Target, a DUF2188 domain-containing protein from Microlunatus soli: MAGRKFHVTQAGQRWQIEVDGVMISEHDTQTGAVSLARQRAQAEVPSEVLVHGADGQIYDTASYSGDRFGHSHSQQPGPNEARRCQG

Starting antibody Fv, heavy and light variable domains: VH: QVQLVQSGAEVKKPGASVKLSCKASGFDIRYLILSWVRQAPGQGLEWMGEIDAAYGKINYAQKFQGRVTITADTSTSTAYMELSSLRSEDTAVYYCARAVIYVFDDDDDPEKGFIASWGQGTLVTVSS VL: DIQMTQSPSSLSASVGDKVTITCHASQGIDGGLAWYQQKPGKAPKPLIYAASRLRSGVPSRFSGGGSGADYTLTISSLQPEDFATYYCQQAFNPPYTFGQGTKVEIK

Here is the predicted structure of the unmutated complex.
């Protein structure tokens, strides 16, 4: 079942959370944006957080469901956090 | 931008109630914070209250507590504001407005109330 | 409730003038301050959020600043289309109160 997608994107020198192409919040840091996006996604399962780098590529994803919420492996996705995708 | 389309002008007698609508065109209001702000003729802006549909959280300005009811219907993507026990001083243009969360630096305690878009306003006239 | 006080209540200025409007909060609001422009018969238009951040499409002659309890809106070179009333609003704690407004009139 497809869940709600929370996109973390860069807008100029700031970051935003988008749902269906609409900005729902703006953040001074990518870390702050990811933190709130994960909080929102965990409250509305099934859901997904997709983190975009400055070039628009998705570097990190997290998927949430009731079954996996208590098991952290599915909540620590991707090498994007370990690879700095700075242009 | 989210477009907010408000219901038409109303004329009411003192003591009546009015229920205004605000439709978020083409977007699911459960991801929006919607505020109601009024402006009496020749006067400034006055914040009345808000609904955070994501969490079902409602805040009212104390001045309106007990007279104002703000609701949302996610199936129609429409917010409502009802004001009861109307008086002539309630004559005003009533705006719905979309607020955007802004979070400073690494603070997880978000700031609210930064209005990003306004509806066109609804004139409510209260007269005998 | 956080009380917001704007100064001046009104002013007259010529095209090309620098205009500064101040907004004082009754307590610190940590940059949770927005500015709006309203022309007669129209809904307010967002100008600045988070004290200094320009909304998309707002001309660069507009700028915001300040911290703590004291904030400013500056128009570096006033244009004829800038005739309007300007409102500050704190977004720190509900109720998210507005200043009383500053009417800017072109001489």
């Amino acid at each position: 079942m497809a869940g709600r997608k929370f996109h973390v994107t860069q807008a100029g020198q700031r970051w935003q959370i988008e749902v269906d192409g609409v900005m729902i919040s703006e953040h001074d840091t990518q870390t702050g944006a990811v933190s709130l996006a994960r909080q929102r996604a965990q409250a509305e399962v099934p859901s997904e957080v997709l983190v975009h780098g400055a070039d628009g590529q998705i570097y990190d994803t997290a998927s949430y469901s009731g079954d996996r919420f208590g098991h952290s492996h599915s909540q620590q996705p991707g090498p994007n956090e370990a690879r700095r995708c700075q242009g | 931008q989210v477009q907010l389309v408000q219901s038409g002008a109303e004329v009411k007698k003192p003591g009546a109630s009015v229920k205004l609508s605000c439709k978020a065109s083409g977007f699911d209001i459960r991801y929006l914070i919607l505020s109601w702000v009024r402006q009496a003729p020749g006067q400034g802006l006055e914040w009345m209250g808000e609904i955070d549909a994501a969490y079902g959280k409602i805040n009212y300005a104390q001045k309106f507590q007990g007279r104002v009811t703000i609701t949302a219907d996610t199936s129609t993507s429409t917010a409502y504001m009802e004001l009861s026990s109307l008086r002539s001083e309630d004559t005003a243009v009533y705006y719905c407005a979309r607020a955007v969360i802004y979070v400073f630096d690494d603070d997880d305690d978000p700031e609210k109330g930064f209005i990003a878009s306004w509806g066109q306003g609804t004139l409510v006239t209260v007269s005998s | 409730d956080i009380q917001m006080t704007q100064s001046p209540s009104s002013l007259s200025a010529s095209v090309g003038d620098k205009v500064t409007i101040t907004c004082h909060a009754s307590q610190g609001i940590d940059g949770g301050l927005a500015w709006y422009q309203q022309k007669p018969g129209k809904a307010p238009k967002p100008l600045i959020y988070a004290a200094s951040r320009l909304r998309s499409g707002v001309p660069s002659r507009f700028s915001g600043g300040g911290s703590g309890a004291d904030y400013t809106l500056t128009i570096s070179s006033l244009q004829p289309e800038d005739f309007a009333t300007y409102y500050c609003q704190q977004a720190f704690n509900p109720p998210y109160t507005f200043g009383q407004g500053t009417k800017v009139e072109i001489k």

The site centers on a target strand running from V22 to H27, followed by the loop residues D28 and T29. Around it lie R4, F6, R14 and V19 on neighboring strands, a helix carrying L36 and R40, and E44 just beyond. Numbering is sequential along each chain and follows no antibody scheme.

In the starting design, heavy-chain I101 and V103 of CDR-H3 pair their backbone with target E26 and D28. CDR-H1 covers R4, F6, V19 and E44, CDR-H2 reaches R40, and the light chain meets R14 and E26. All structures and binding outcomes here are computed, and none is measured.

## Design 1: heavy-chain 102 and 104

With Y to P at heavy-chain position 102 and F to Y at position 104, predicted binding gets worse. Y102 hydrogen bonds to target R14 and D28 and lies against R14 and E26, whereas proline only grazes the last two. Y104 sits closer against D28, but heavy-chain I101 loses its backbone bond to E26 and its contact with S25, and heavy-chain Y55 leaves R40. Proline may disturb the strand pairing, though the two mutations are not separated. The starting design remains the current lead.

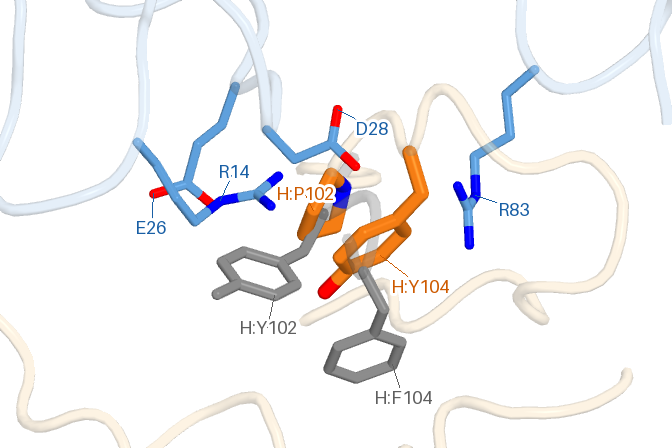
Heavy-chain Y to P at 102 and F to Y at 104 near target R14, E26 and D28, with the old binder laid onto the new pose, old side chains gray, new ones orange and target residues blue. Throughout, dashed lines are the polar contacts of just the one model drawn; a bond that most other predictions lack is treated as absent in the text.

## Design 2: heavy-chain 28 and light-chain 53

As a result of D to N at heavy-chain position 28 and R to F at light-chain position 53, predicted affinity drops sharply. In the current lead, heavy-chain D28 forms a salt bridge with target R4, and light-chain R53 rests against target R14 despite their shared charge. The mutant cannot be placed reliably on the target, so its contacts cannot show which mutation is responsible. Neither is kept.

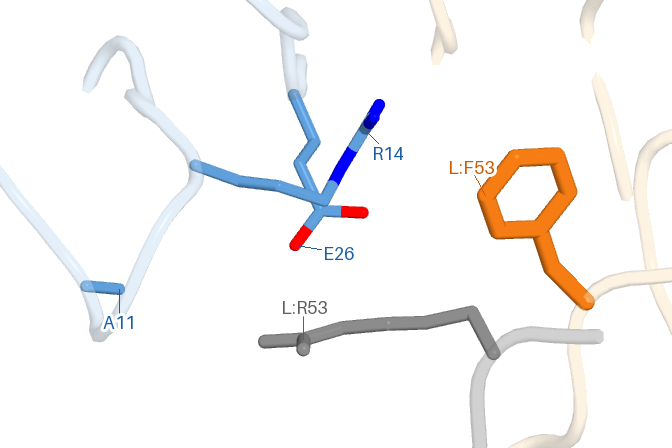
Light-chain R to F at 53, with target A11, R14 and E26.

## Design 3: heavy-chain 105

Versus the current lead, D to H at heavy-chain position 105 is predicted to bind about equally well. D105 makes a backbone hydrogen bond with target D28 but also brings two negative charges together. Histidine has no lasting target contact, while heavy-chain I101 gains a backbone bond to I24. The gains and losses may cancel, and D105 stays.

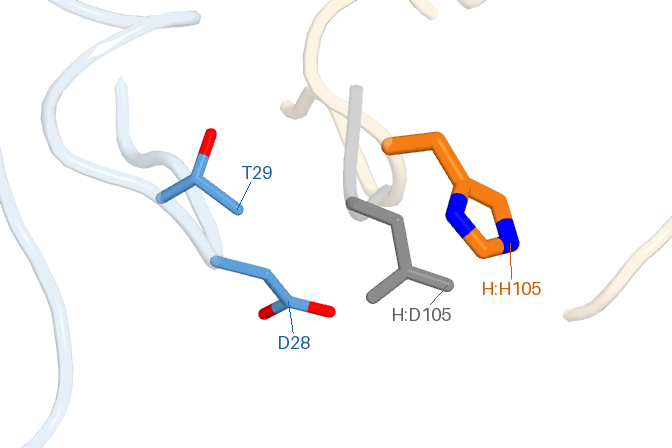
Heavy-chain D to H at 105, with target D28 and T29.

## Design 4: heavy-chain 28 and 55

With D to S at heavy-chain position 28 and Y to Q at position 55, the modelled hold on the target is firmer than the current lead's. S28 in CDR-H1 gives up the salt bridge to target R4, and Q55 in CDR-H2 only brushes R40, which the tyrosine lay against. These losses do not explain the gain, although they suggest that neither original contact is essential. This design becomes the current lead.

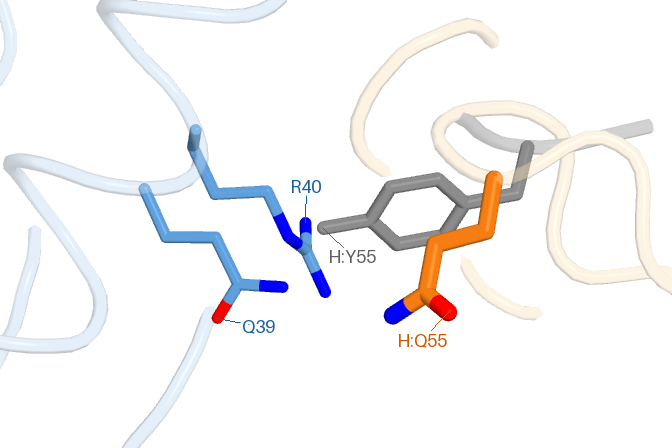
Heavy-chain Y to Q at 55, with target Q39 and R40.

## Design 5: heavy-chain 30 and 103

Carrying R to T at heavy-chain position 30 and V to I at position 103, the predicted complex appears far less stable than the current lead. In that lead, R30 forms a salt bridge with target E44, and V103 pairs its backbone with E26 and D28 while its side chain rests on H27. The mutant yields no trustworthy binding arrangement, leaving the cause open. Both mutations are dropped.

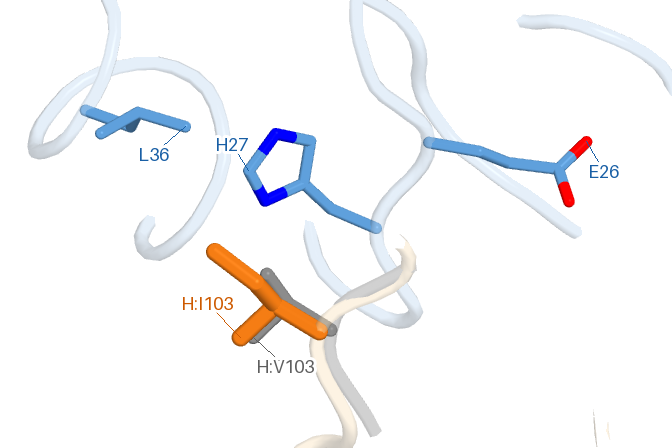
Heavy-chain V to I at 103, with target E26, H27 and L36.

## Design 6: heavy-chain 55 and 103

Together, Q to N at heavy-chain position 55 and V to I at position 103 greatly weaken predicted binding. The shorter N55 loses the faint contact with target R40. I103 keeps valine's backbone bonds and its contact with H27, but the antibody settles differently on the target. Isoleucine is common to this design and the previous one, which suggests little room for an extra carbon here, though it is never tested alone. The current lead stands.

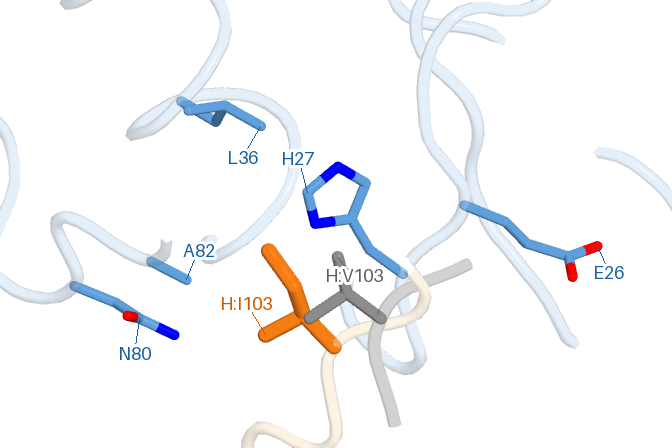
Heavy-chain V to I at 103, with target E26, H27, L36, N80 and A82.

## Design 7: heavy-chain 30 and 102

When it comes to R to I at heavy-chain position 30 and Y to K at position 102, predicted binding gets much worse. Isoleucine cannot reproduce the salt bridge from R30 to target E44. Lysine replaces a ring that lies against target R14, E26 and D28 and hydrogen bonds to D28, and its charge could be unwelcome near R14. With no dependable model of the complex, these explanations remain guesses. Neither mutation is carried forward.

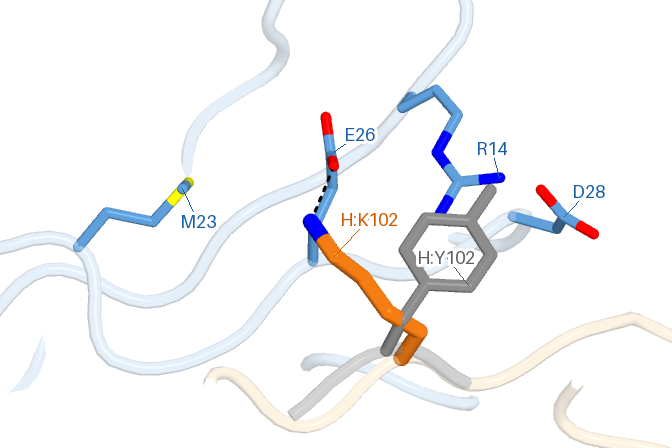
Heavy-chain Y to K at 102, with target R14, M23, E26 and D28.

## Design 8: heavy-chain 98 and 105

As a result of R to I at heavy-chain position 98 and D to Y at position 105, computed affinity falls steeply. R98 hydrogen bonds to the backbone of target M23, which an isoleucine side chain cannot do, and I98 makes no steady contact. Y105 looks favorable locally, removing the charge clash with target D28, adding a backbone bond to it and lying against D28 and T29. Since position 105 accepted histidine earlier, losing R98 is the likelier cause, though this is unproven. Both mutations are discarded.

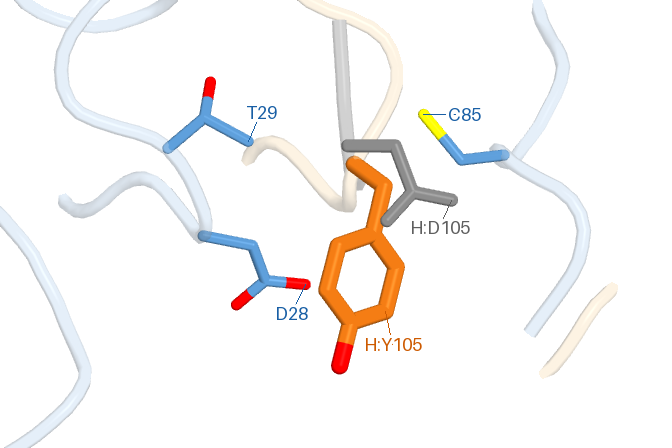
Heavy-chain D to Y at 105 near target D28, T29 and C85, with the old binder laid onto the new pose.

## Design 9: heavy-chain 30 and 31

Versus the current lead, the design with R to S at heavy-chain position 30 and Y to P at position 31 is predicted to bind better. Y31 hydrogen bonds to target R4 and E44 and also covers F6 and V19, while proline keeps only the V19 contact. S30 takes over the hydrogen bonds to R4 and E44, replacing arginine's salt bridge to E44.

Elsewhere on the heavy chain, S28 now hydrogen bonds to R4, D52 forms a salt bridge with R40, and A54 meets E44, although F27 leaves I24. Smaller side chains may let CDR-H1 and CDR-H2 sit closer to the target. The credit belongs to the pair, and this design becomes the current lead.

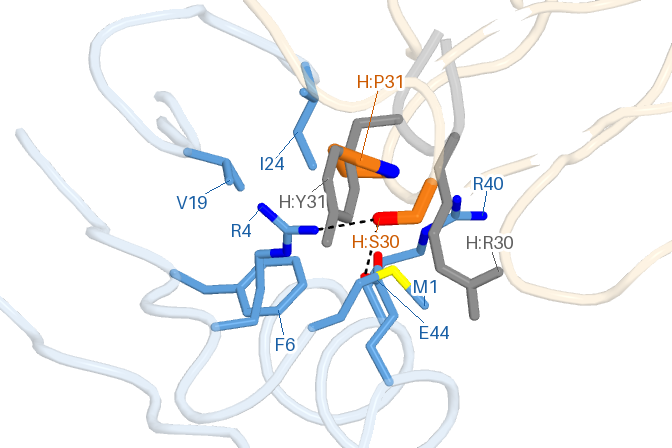
Heavy-chain R to S at 30 and Y to P at 31, with target R4, F6, V19, I24, R40 and E44.

## Design 10: heavy-chain 31

Judged against the current lead, the variant with P to I at heavy-chain position 31 has a looser predicted hold. Isoleucine keeps the contact with target V19 and adds R4 and I24, but heavy-chain F27 loses V19. Proline's compact ring and restricted backbone may position the loop in a way that matters more than the added contacts. P31 is retained.

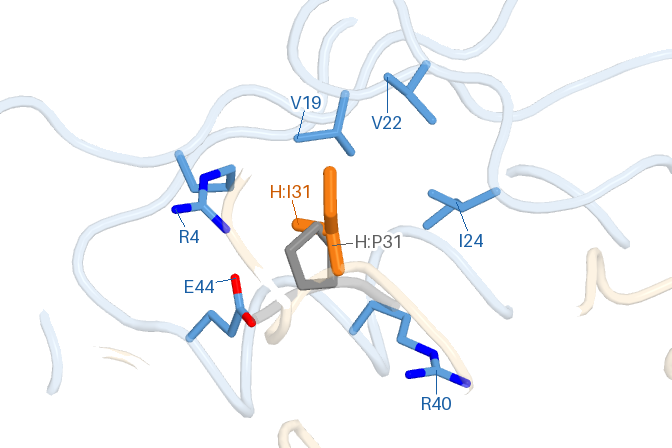
Heavy-chain P to I at 31, with target R4, V19 and I24.

## Design 11: heavy-chain 30

Carrying S to D at heavy-chain position 30, the modelled complex appears about as stable as the current lead. Serine hydrogen bonds to both the positive target R4 and the negative E44. Aspartate forms a salt bridge with R4 but brings its charge close to E44, so attraction and repulsion plausibly offset each other. S30 stays.

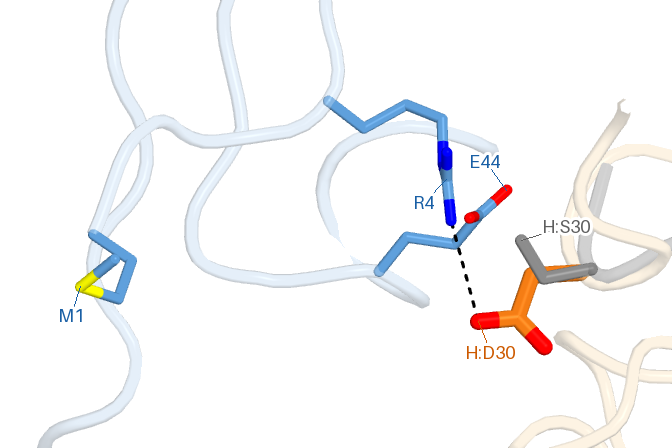
Heavy-chain S to D at 30, with target M1, R4 and E44.

## Design 12: heavy-chain 31 and 54

The effect of P to F at heavy-chain position 31 and A to E at position 54 is to weaken predicted binding greatly. F31 spreads beyond target V19 onto R4, F6, I24 and E44, and heavy-chain F27 regains I24. E54 exchanges alanine's contact with E44 for a salt bridge to R40. However, heavy-chain S28 and S30 lose their hydrogen bonds to R4, and S30 also lets go of E44. The added bulk may push the serines out of reach, though either mutation could contribute. The current lead is unchanged.

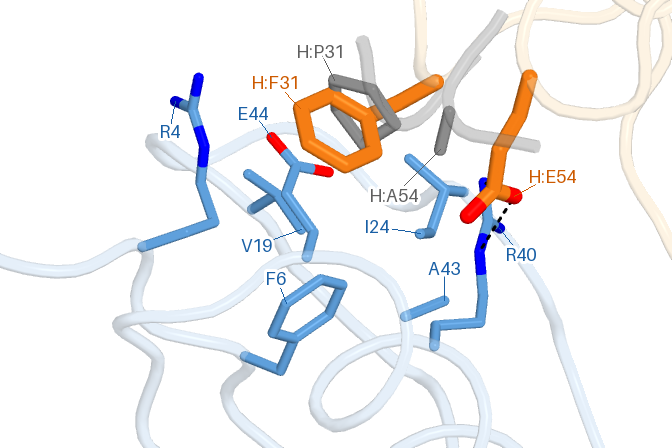
Heavy-chain P to F at 31 and A to E at 54, with target R4, F6, V19, I24, R40 and E44.

## Design 13: heavy-chain 102

With Y to D at heavy-chain position 102, predicted binding gets worse. In the current lead, the tyrosine lies against target E26. Aspartate gains a salt bridge to R14 but puts a negative charge beside E26. Heavy-chain V103 and D106 gain hydrogen bonds to R14 and T29 respectively, while D105 loses its close fit against target D28. An uncharged ring seems to suit this patch of mixed charges, consistent with the earlier proline and lysine designs. Y102 is kept.

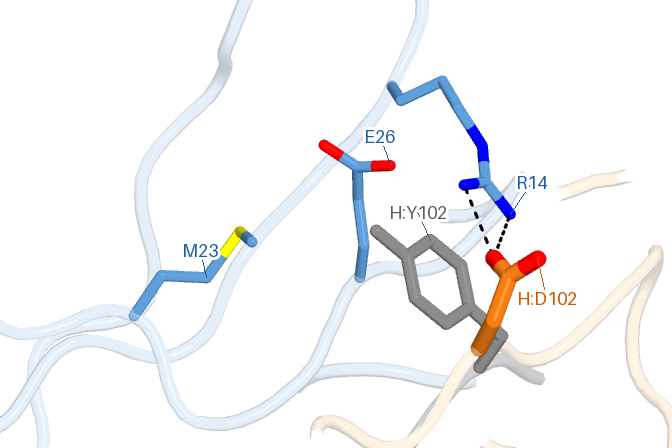
Heavy-chain Y to D at 102, with target R14, M23 and E26.

## Design 14: heavy-chain 32

As a result of L to H at heavy-chain position 32, predicted affinity increases. Leucine only skims target I24, whereas histidine rests against both V22 and I24. Heavy-chain P31 gains contact with F6 and R98 with V22, while F27 withdraws from V19 and D20. The flat ring probably fits this nonpolar face of the strand more closely than the branched leucine. This design becomes the current lead.

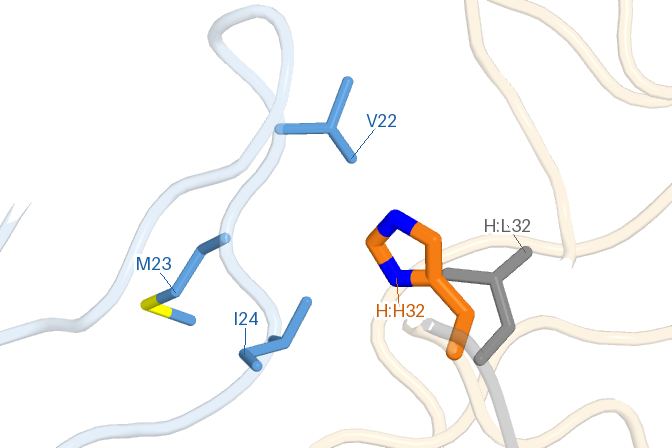
Heavy-chain L to H at 32, with target V22, M23 and I24.

## Design 15: heavy-chain 104

Versus the current lead, F to W at heavy-chain position 104 is expected to bind about equally well. Either ring only grazes target D28, so the extra bulk appears to find little to cover. Light-chain R53 loses a salt bridge to target E26 at no clear net cost. F104 stays.

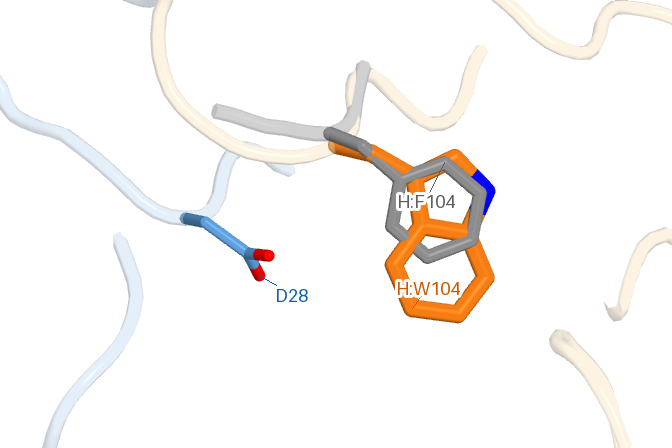
Heavy-chain F to W at 104, with target D28.

## Design 16: heavy-chain 31 and 101

With P to A at heavy-chain position 31 and I to F at position 101, the predicted hold is looser than the current lead's. A31 still touches target V19 but loses proline's contact with F6 and its backbone hydrogen bond to R40. F101 preserves the backbone pairing with I24 and E26 and the contacts with S25 and L36, and also reaches R40. Heavy-chain V100 and D106 gain contacts with I24 and T29 respectively. Losing proline could explain the decline, but the larger ring at 101 cannot be ruled out. Neither mutation is adopted.

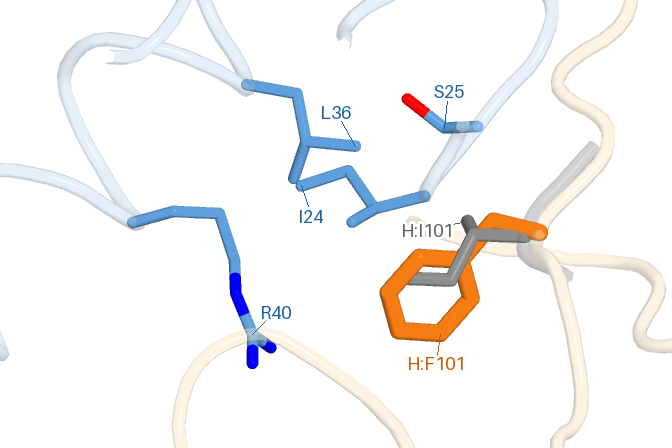
Heavy-chain I to F at 101, with target I24, S25, L36 and R40.

## The resulting antibody

The best overall is design 14, which has a confidently modelled interface and is predicted to bind far better than the start. Its mutations are all in the heavy chain: D to S at position 28, R to S at 30, Y to P at 31, L to H at 32 and Y to Q at 55.

Final sequence: VH: QVQLVQSGAEVKKPGASVKLSCKASGFSISPHILSWVRQAPGQGLEWMGEIDAAQGKINYAQKFQGRVTITADTSTSTAYMELSSLRSEDTAVYYCARAVIYVFDDDDDPEKGFIASWGQGTLVTVSS VL: DIQMTQSPSSLSASVGDKVTITCHASQGIDGGLAWYQQKPGKAPKPLIYAASRLRSGVPSRFSGGGSGADYTLTISSLQPEDFATYYCQQAFNPPYTFGQGTKVEIK

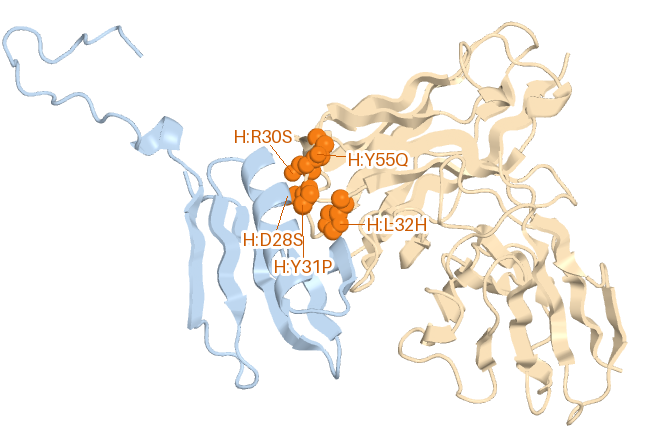
The whole final complex, with the target pale blue, the binder pale orange and side chains that differ from the start as orange spheres.

## What this target wants

The predictions favor keeping CDR-H3 paired with the target strand. Heavy-chain I101 and V103 supply backbone bonds to I24, E26 and D28, R98 holds the backbone of M23, and the uncharged ring of Y102 covers E26. Light-chain Y49 and R53 support this region with a hydrogen bond to E26 and salt bridges to E26 and D28. Heavy-chain positions 104 and 105 appear more tolerant.

In CDR-H1, the predictions favor small polar side chains at 28 and 30 to engage target R4 and E44, proline at 31 against F6 and V19, and histidine at 32 against V22 and I24. In CDR-H2, D52 pairs with R40 and the small A54 lies against E44.

They disfavor replacing P31 with a bulkier side chain or putting a charge at heavy-chain 102. Enlarging V103 and removing heavy-chain R98 or light-chain R53 also look risky, although that evidence comes only from paired mutations. Because opposite charges sit close together on this target, a new salt bridge can bring repulsion with it, and extra contacts alone do not ensure better predicted binding.